# Tuning a minibinder against a bacterial truncated hemoglobin

The target is a bacterial group 1 truncated hemoglobin, a compact heme protein. The site is a mostly helical surface with an adjoining loop, and the binder is a 64-residue minibinder.

Target: MAEQTLYERLGGTYGIGGAVDVLVDRLFANVSVNANEGVHAHHGDPANAPGYKFLVTAWTIEATGGPKCYPGQDMTKAHDQLAITSDQFDAVAFEIAATLNFLGVPGPEHREFMEIIESYRSQVVQA

Starting binder: GLTEEEVNKELDKFPNTPLVIIFKVIVRIAFPKYQKGEISEEELKQYIEAFKKEVEKFKKEYEQ

Computed backbone of the complex, before any changes:
């Protein structure tokens, strides 16, 4: 039997796009996430939200086994200068988990996605 | 204001590569929010302009 990718189980491009739409709005409103000065500067202008939604959606599609579409360069550049701490990473991870709960994502998919997020901690956290 | 057909006409100017399809999906998700009054016409235009900017940016990288 063929197994579905996490991408497929999350509803493909529209499912993931819809989830990211909710997530980005929640991240822009999250006080703990915005405590980082670099993050706050980006979130202070709501005009930045659509571009962020495009990139996060593309990243998520690729990370979950969907089409290879994320260019990669913007993610690395965005994090090199933000000095993200483990506590700040936790704040983002908490919001991601809360968004998945809000959207009713089933336990297996929720767990698998959060494992992917956690696997990126060492690449994102600098101090 | 902007109709769904007008938005689709703007998006249809760009070919459906895998990346462009994803970006079109994000704009199409925003359109019902505009219809319900949750975002303004200016905010919807920001999505369309951001779409054009990001498509052109990654088109350059993708074609290399």
């Amino acid at each position: 039997m063929a197994e579905q990718t996490l991408y497929e189980r999350l509803g493909g491009t529209y499912g993931i796009g819809g989830a990211v739409d909710v997530l980005v709005d929640r991240l822009f409103a999250n006080v703990s996430v915005n405590a980082n000065e670099g993050v706050h500067a980006h979130h202070g202008d709501p005009a930045n939200a659509p571009g962020y939604k495009f990139l996060v959606t593309a990243w998520t599609i690729e990370a979950t086994g969907g089409p290879k579409c994320y260019p990669g360069q913007d993610m690395t550049k965005a994090h090199d200068q933000l000095a993200i701490t483990s506590d700040q990473f936790d704040a983002v991870a908490f919001e991601i988990a809360a968004t998945l709960n809000f959207l009713g994502v089933p336990g297996p998919e929720h767990r698998e996605f959060m494992e992917i997020i956690e696997s990126y901690r060492s690449q994102v956290v600098q101090a | 204001g902007l109709t769904e057909e007008e938005v689709n006409k703007e998006l249809d100017k760009f070919p459906n590569t895998p990346l462009v399809i994803i970006f079109k999906v994000i704009v199409r998700i925003a359109f019902p929010k505009y219809q319900k009054g949750e975002i303004s016409e200016e905010e919807l235009k920001q999505y369309i302009e951001a779409f054009k900017k990001e498509v052109e940016k990654f088109k350059k990288e993708y074609e290399q």

All structures and binding effects here are computed, not measured. Each trial alters the incumbent, the best design so far, and is compared with it.

## Trial 1: E54Y

Predicted affinity increases. In the binder's third helix, Glu54 touches only the target's Phe54, whereas tyrosine also reaches target Gly51 and Leu55. A ring probably suits this nonpolar patch better than a carboxylate does. The swap is kept.

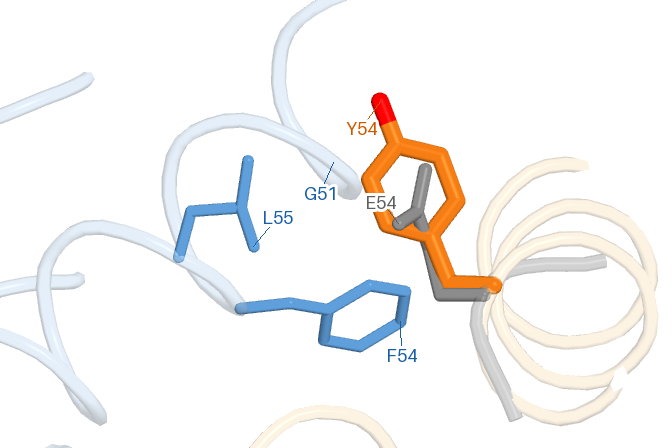
E54Y beside target Gly51, Phe54 and Leu55, with the old side chain gray, the new one orange and target residues blue. Throughout, dashed lines are the polar contacts of just the one model drawn; the text counts only contacts that most of the models share.

## Trial 2: I22V+E61F

The pair is predicted to stabilize the complex. Val22, in the second helix, retains isoleucine's contacts with target Thr57, Ala58, Ile61 and Cys69. Binder Glu61 only grazes the target's Pro71, while phenylalanine lies along Cys69, Tyr70 and Pro71 of that loop. The added packing is a plausible cause, though neither swap is tested alone. Both carry forward.

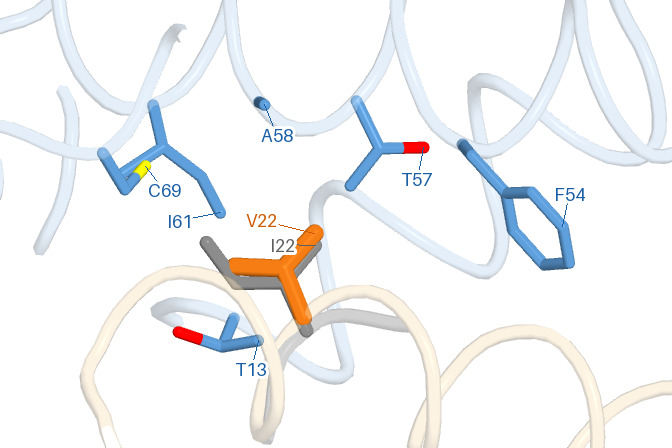
I22V with target Thr57, Ala58, Ile61 and Cys69.

## Trial 3: R28K+A50W

This is a poorer predicted binder. Binder position 28 skims target Tyr14 either way. Ala50 rests against the target's Phe54; tryptophan adds Asn48, Pro50 and Gly51 and hydrogen-bonds to the Ala47 backbone. However, binder Ile26 loses target Gly17 and Lys53, so the bulky ring may gain its contacts at the expense of packing elsewhere.

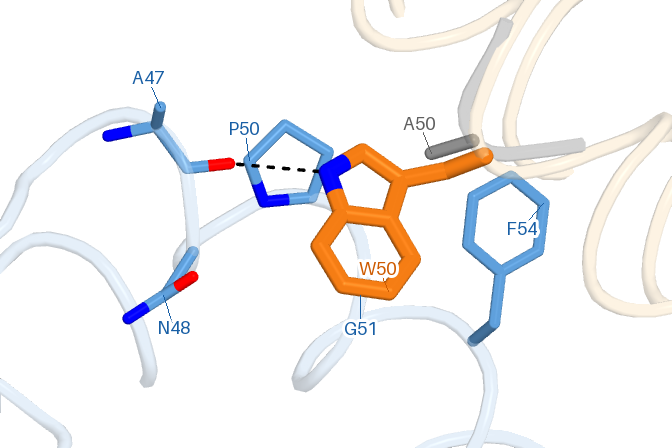
A50W among target Ala47, Asn48, Pro50, Gly51 and Phe54.

## Trial 4: F23M+F58H

Predicted binding is essentially unchanged. Binder Met23 meets target Phe54 as the phenylalanine does. His58 keeps the target's Pro71 but gives up Leu55, and binder Pro18 gains target Cys69. The swaps may each be tolerated or may offset one another. The incumbent stays.

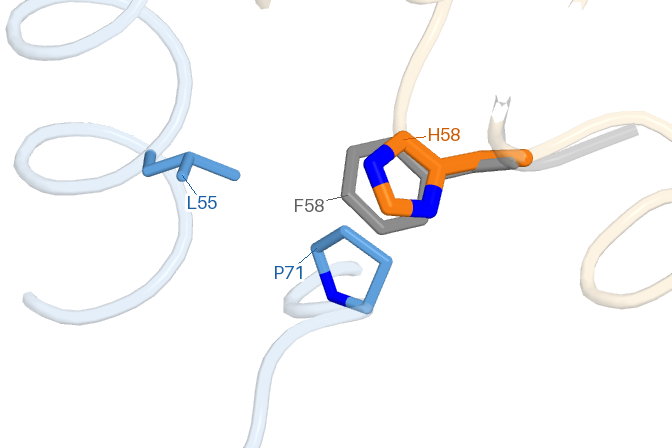
F58H near target Leu55 and Pro71.

## Trial 5: F51M

Predicted affinity decreases. The binder's Phe51 sits against target Phe54, but methionine finds no steady partner. Binder Val27 also loses that ring, and Val22 loses target Ile61. The rigid phenyl group probably both touches the target and braces its neighbors.

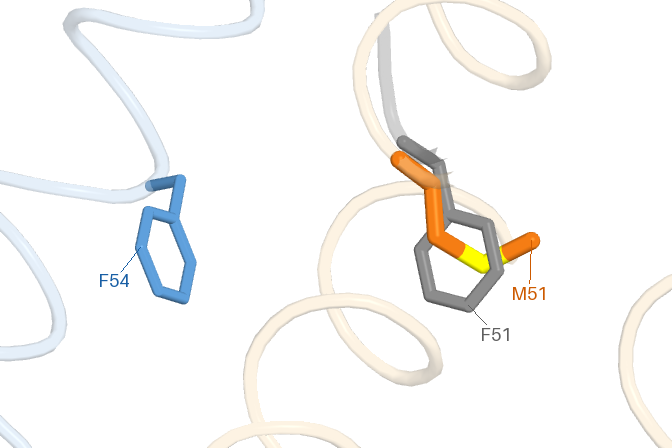
F51M beside target Phe54.

## Trial 6: Y47E

Predicted binding is sharply reduced. Binder Tyr47 lies against target Pro50 and Lys53 and hydrogen-bonds to the lysine. Glutamate keeps only Pro50, and binder Ile26 loses target Gly17 and Lys53. An acid near a lysine looks attractive, but no salt bridge appears, and it seems unable to replace the ring's packing.

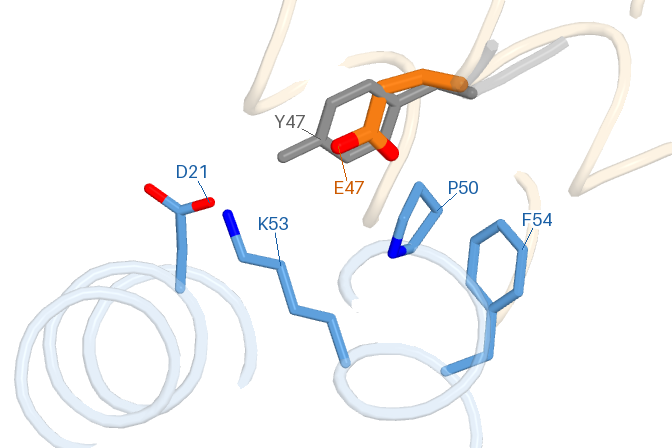
Y47E with target Asp21, Pro50, Lys53 and Phe54.

## Trial 7: K33Y

This swap is predicted to destabilize the complex substantially. Binder Lys33 forms salt bridges with target Asp21 and Asp25, despite the like charge of Lys53 nearby. Tyrosine instead touches target Ala49 and Pro50 and hydrogen-bonds to Lys53. The binder shifts, and its Val22 leaves target Thr57 and Ala58. The salt bridges likely help hold it in register.

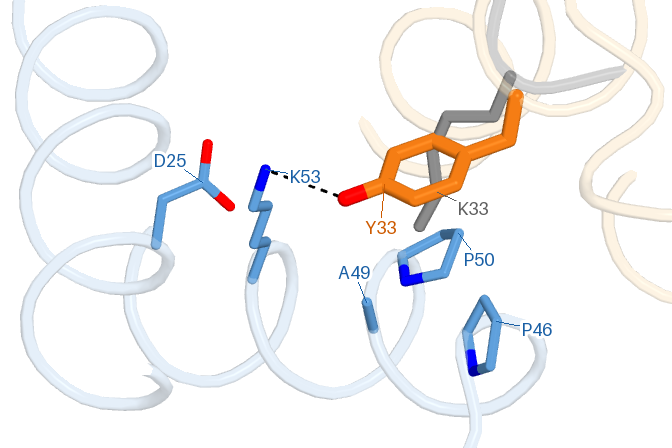
K33Y near target Asp25, Ala49, Pro50 and Lys53, with the old binder laid onto the new pose.

## Trial 8: I26T+F51L+F61Y

The result is a poorer predicted binder. Ile26 nestles among target Gly17, Lys53, Phe54 and Thr57, where the smaller, polar threonine makes only glancing contact. Binder Leu51, like methionine before it, loses target Phe54. Tyr61 holds the target's Cys69 and Pro71 but drops Tyr70. Every swap sheds packing, so the blame cannot be assigned.

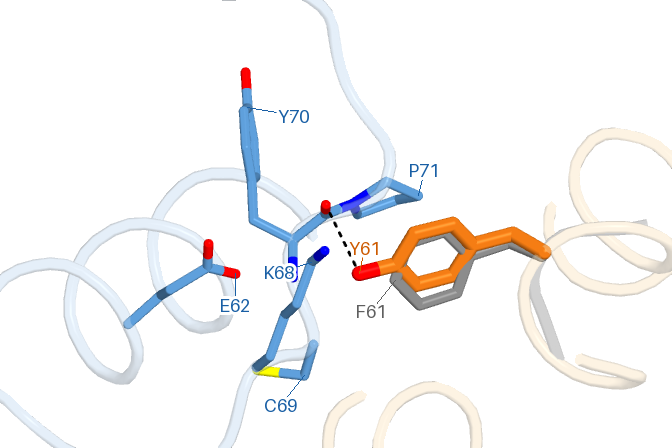
F61Y along target Cys69, Tyr70 and Pro71.

## Trial 9: F58N

Predicted binding is reduced. Binder Phe58 spans target Leu55 and Pro71, while asparagine reaches only the proline. Histidine also loses Leu55 in trial 4 with no net cost, so that contact may not be the whole explanation. Perhaps a ring covers this spot better than a small amide, although histidine's companion swap clouds the comparison.

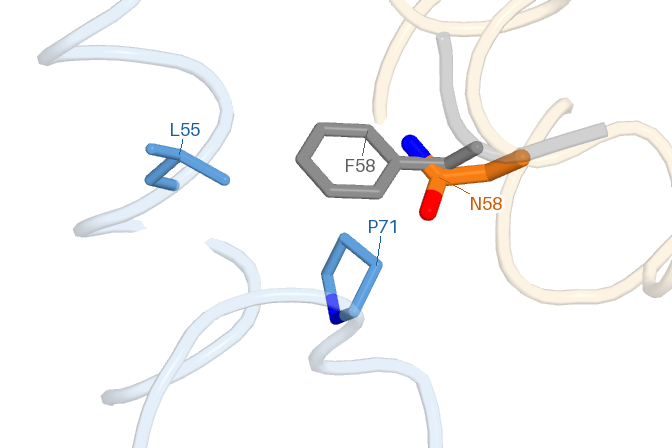
F58N near target Leu55 and Pro71.

## Trial 10: K33M+Y54W

Predicted affinity decreases steeply. The binder can no longer be placed reliably, so there are no new contacts to interpret. Methionine lacks the charge that pairs with target Asp21 and Asp25, and tryptophan may be too large for tyrosine's place by target Gly51, Phe54 and Leu55. Trial 7 makes the lost charge a suspect, but either swap could contribute.

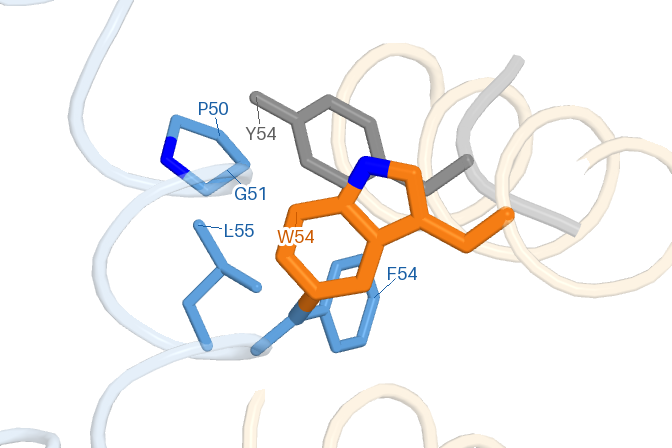
Y54W with target Pro50, Gly51, Phe54 and Leu55.

## Trial 11: P18Y+V25T

Predicted binding is improved. In the binder's second helix, Pro18 only brushes target Lys68 and Cys69. Tyrosine fits against Ile61, Pro67 and Cys69 and hydrogen-bonds to the target's Tyr7 and Thr13. Binder Thr25 keeps valine's partners, target Thr13 and Tyr14, while Leu19 takes over Val22's contact with target Cys69. Tyrosine's mix of packing and polar bonding is the likelier cause, though it is not isolated. This becomes the incumbent.

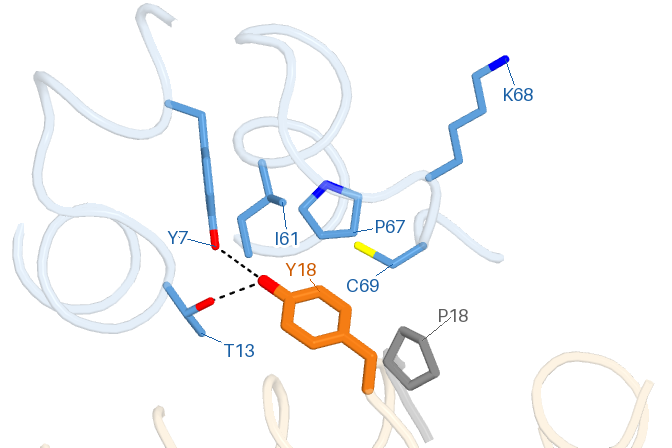
P18Y among target Tyr7, Thr13, Ile61, Pro67 and Cys69.

## Trial 12: T25P+Y54H

This pair makes a much poorer predicted binder. Pro25 keeps target Tyr14 but loses Thr13, and His54 keeps target Phe54 but loses Gly51 and Leu55. Binder Tyr18 also loses its hydrogen bonds and its contact with target Ile61. A mid-helix proline lacks a backbone NH and may distort the segment carrying Tyr18, while histidine's shorter reach may add to the cost.

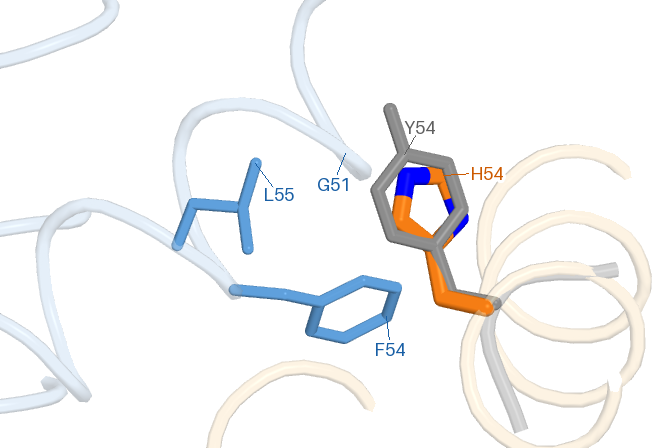
Y54H beside target Gly51, Phe54 and Leu55.

## Trial 13: Q46N

Predicted affinity stays about level. Binder Gln46 touches target Ala47, whereas the shorter asparagine just grazes Pro50; binder Tyr18 gains some packing against target Thr13. The Ala47 contact appears dispensable, but the swap offers no clear gain and is not kept.

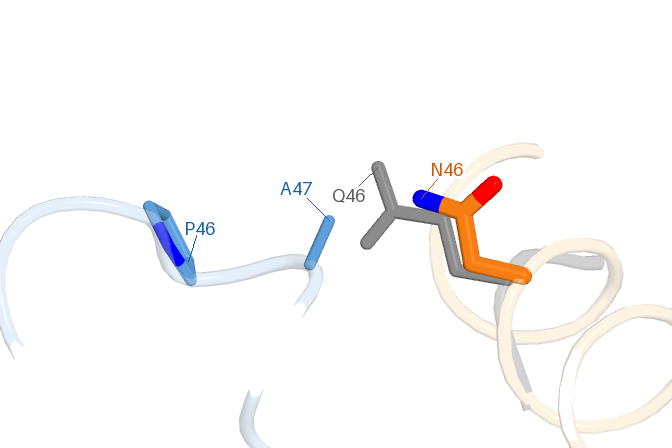
Q46N near target Pro46 and Ala47.

## Trial 14: P32A+I48L+E63L

Together these are predicted to destabilize the complex. None of the original residues steadily touches the target, and among the replacements only Ala32 brushes it, at Tyr14. Packing shifts elsewhere: binder Leu19 and Val22 gain target Phe54, but Val22 loses target Ile61, and binder Ile26 loses Gly17 and Thr57. A change in the binder's own shape may be responsible.

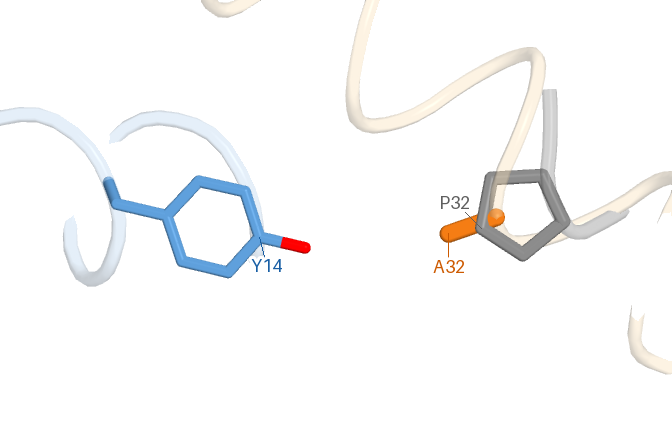
P32A near target Tyr14.

## Trial 15: E42K+V55S+E63L

Predicted affinity increases. Binder positions 42 and 55, in the third helix, and 63, in the tail, have no steady target contact before or after, so contacts do not explain the gain. Removing acids and adding a lysine makes the binder more positive, which might suit this acidic target, but that is conjecture. All three swaps are kept.

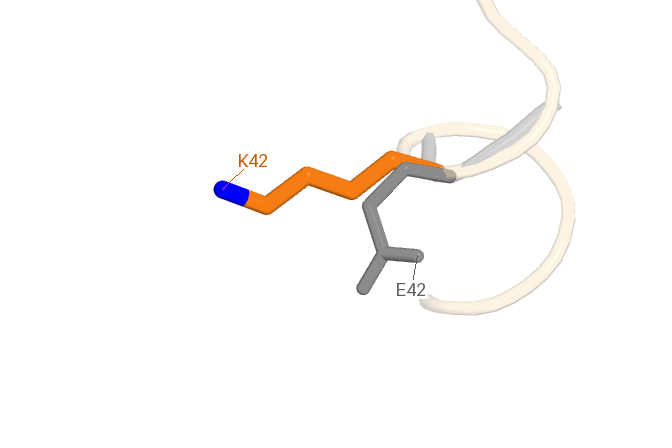
E42K, with no target residue close enough to be drawn.

## Trial 16: F61W

Predicted binding is effectively the same. Tryptophan covers target Cys69, Tyr70 and Pro71 just as phenylalanine does, and binder Val22 picks up target Ala58. The loop seems to accept a larger ring without rewarding it, so the binder keeps Phe61.

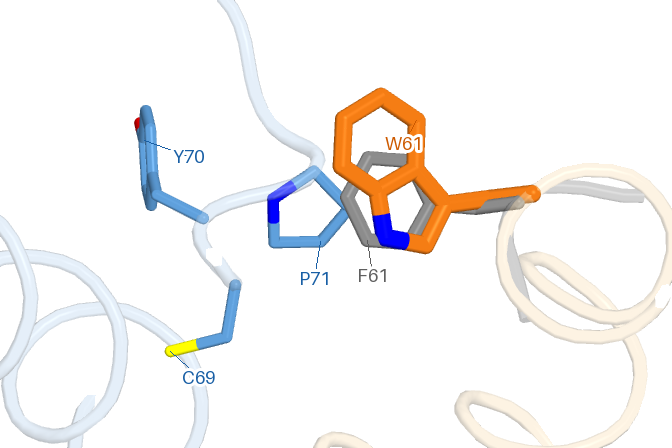
F61W along target Cys69, Tyr70 and Pro71.

## Trial 17: Q46V+F51A

Predicted binding is greatly reduced, and no dependable bound arrangement emerges. Alanine removes the ring that meets target Phe54, while valine puts a weak helix former where glutamine touches target Ala47. Trials 5 and 13 make binder position 51 the stronger suspect, without clearing the valine.

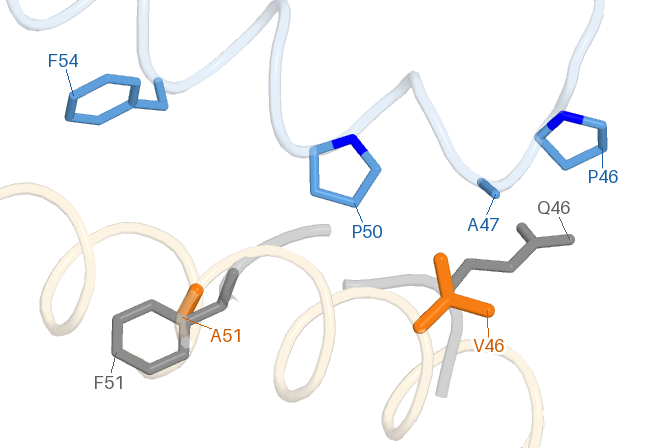
Q46V+F51A with target Pro46, Ala47, Pro50 and Phe54.

## What this target wants

The best design comes from trial 15 and carries P18Y+I22V+V25T+E42K+E54Y+V55S+E61F+E63L. It is a far better predicted binder than the start, with a confidently modelled interface.

Final binder: GLTEEEVNKELDKFPNTYLVIVFKTIVRIAFPKYQKGEISEKELKQYIEAFKKYSEKFKKFYLQ

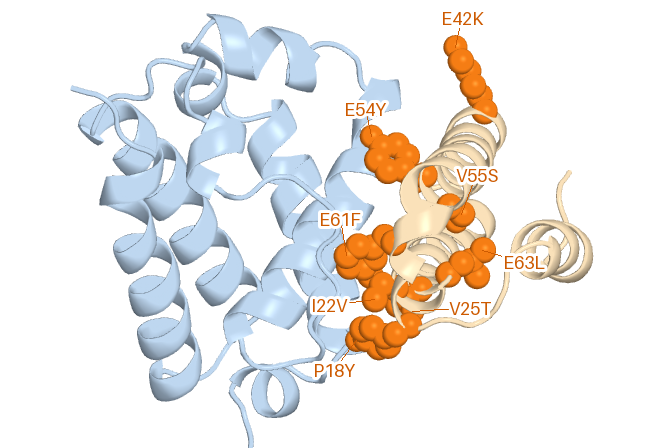
The final complex, with the target pale blue, the binder pale orange and side chains that differ from the start as orange spheres.

The predictions favor a hydrophobic cluster around the target's Phe54, built from binder Phe23, Ile26, Val27, Ala50, Phe51 and Tyr54. Phenylalanine is preferred at 51 and tyrosine at 54, and a small residue at 50 appears safer than a bulky one. Binder Val22 extends the nonpolar face to target Thr57 and Ile61, and rings at binder positions 58 and 61 cover the target's Leu55 and its Cys69–Pro71 loop.

Around that core, they favor specific polar partners: binder Lys33 for target Asp21 and Asp25, Tyr47 for target Lys53, and probably Tyr18 for target Tyr7 and Thr13.

They argue against removing the charge at binder position 33, putting an acid at 47, losing the ring at 51 or using asparagine at 58. Proline at 25 is also suspect, as are swaps that loosen Ile26, even when they add contacts of their own.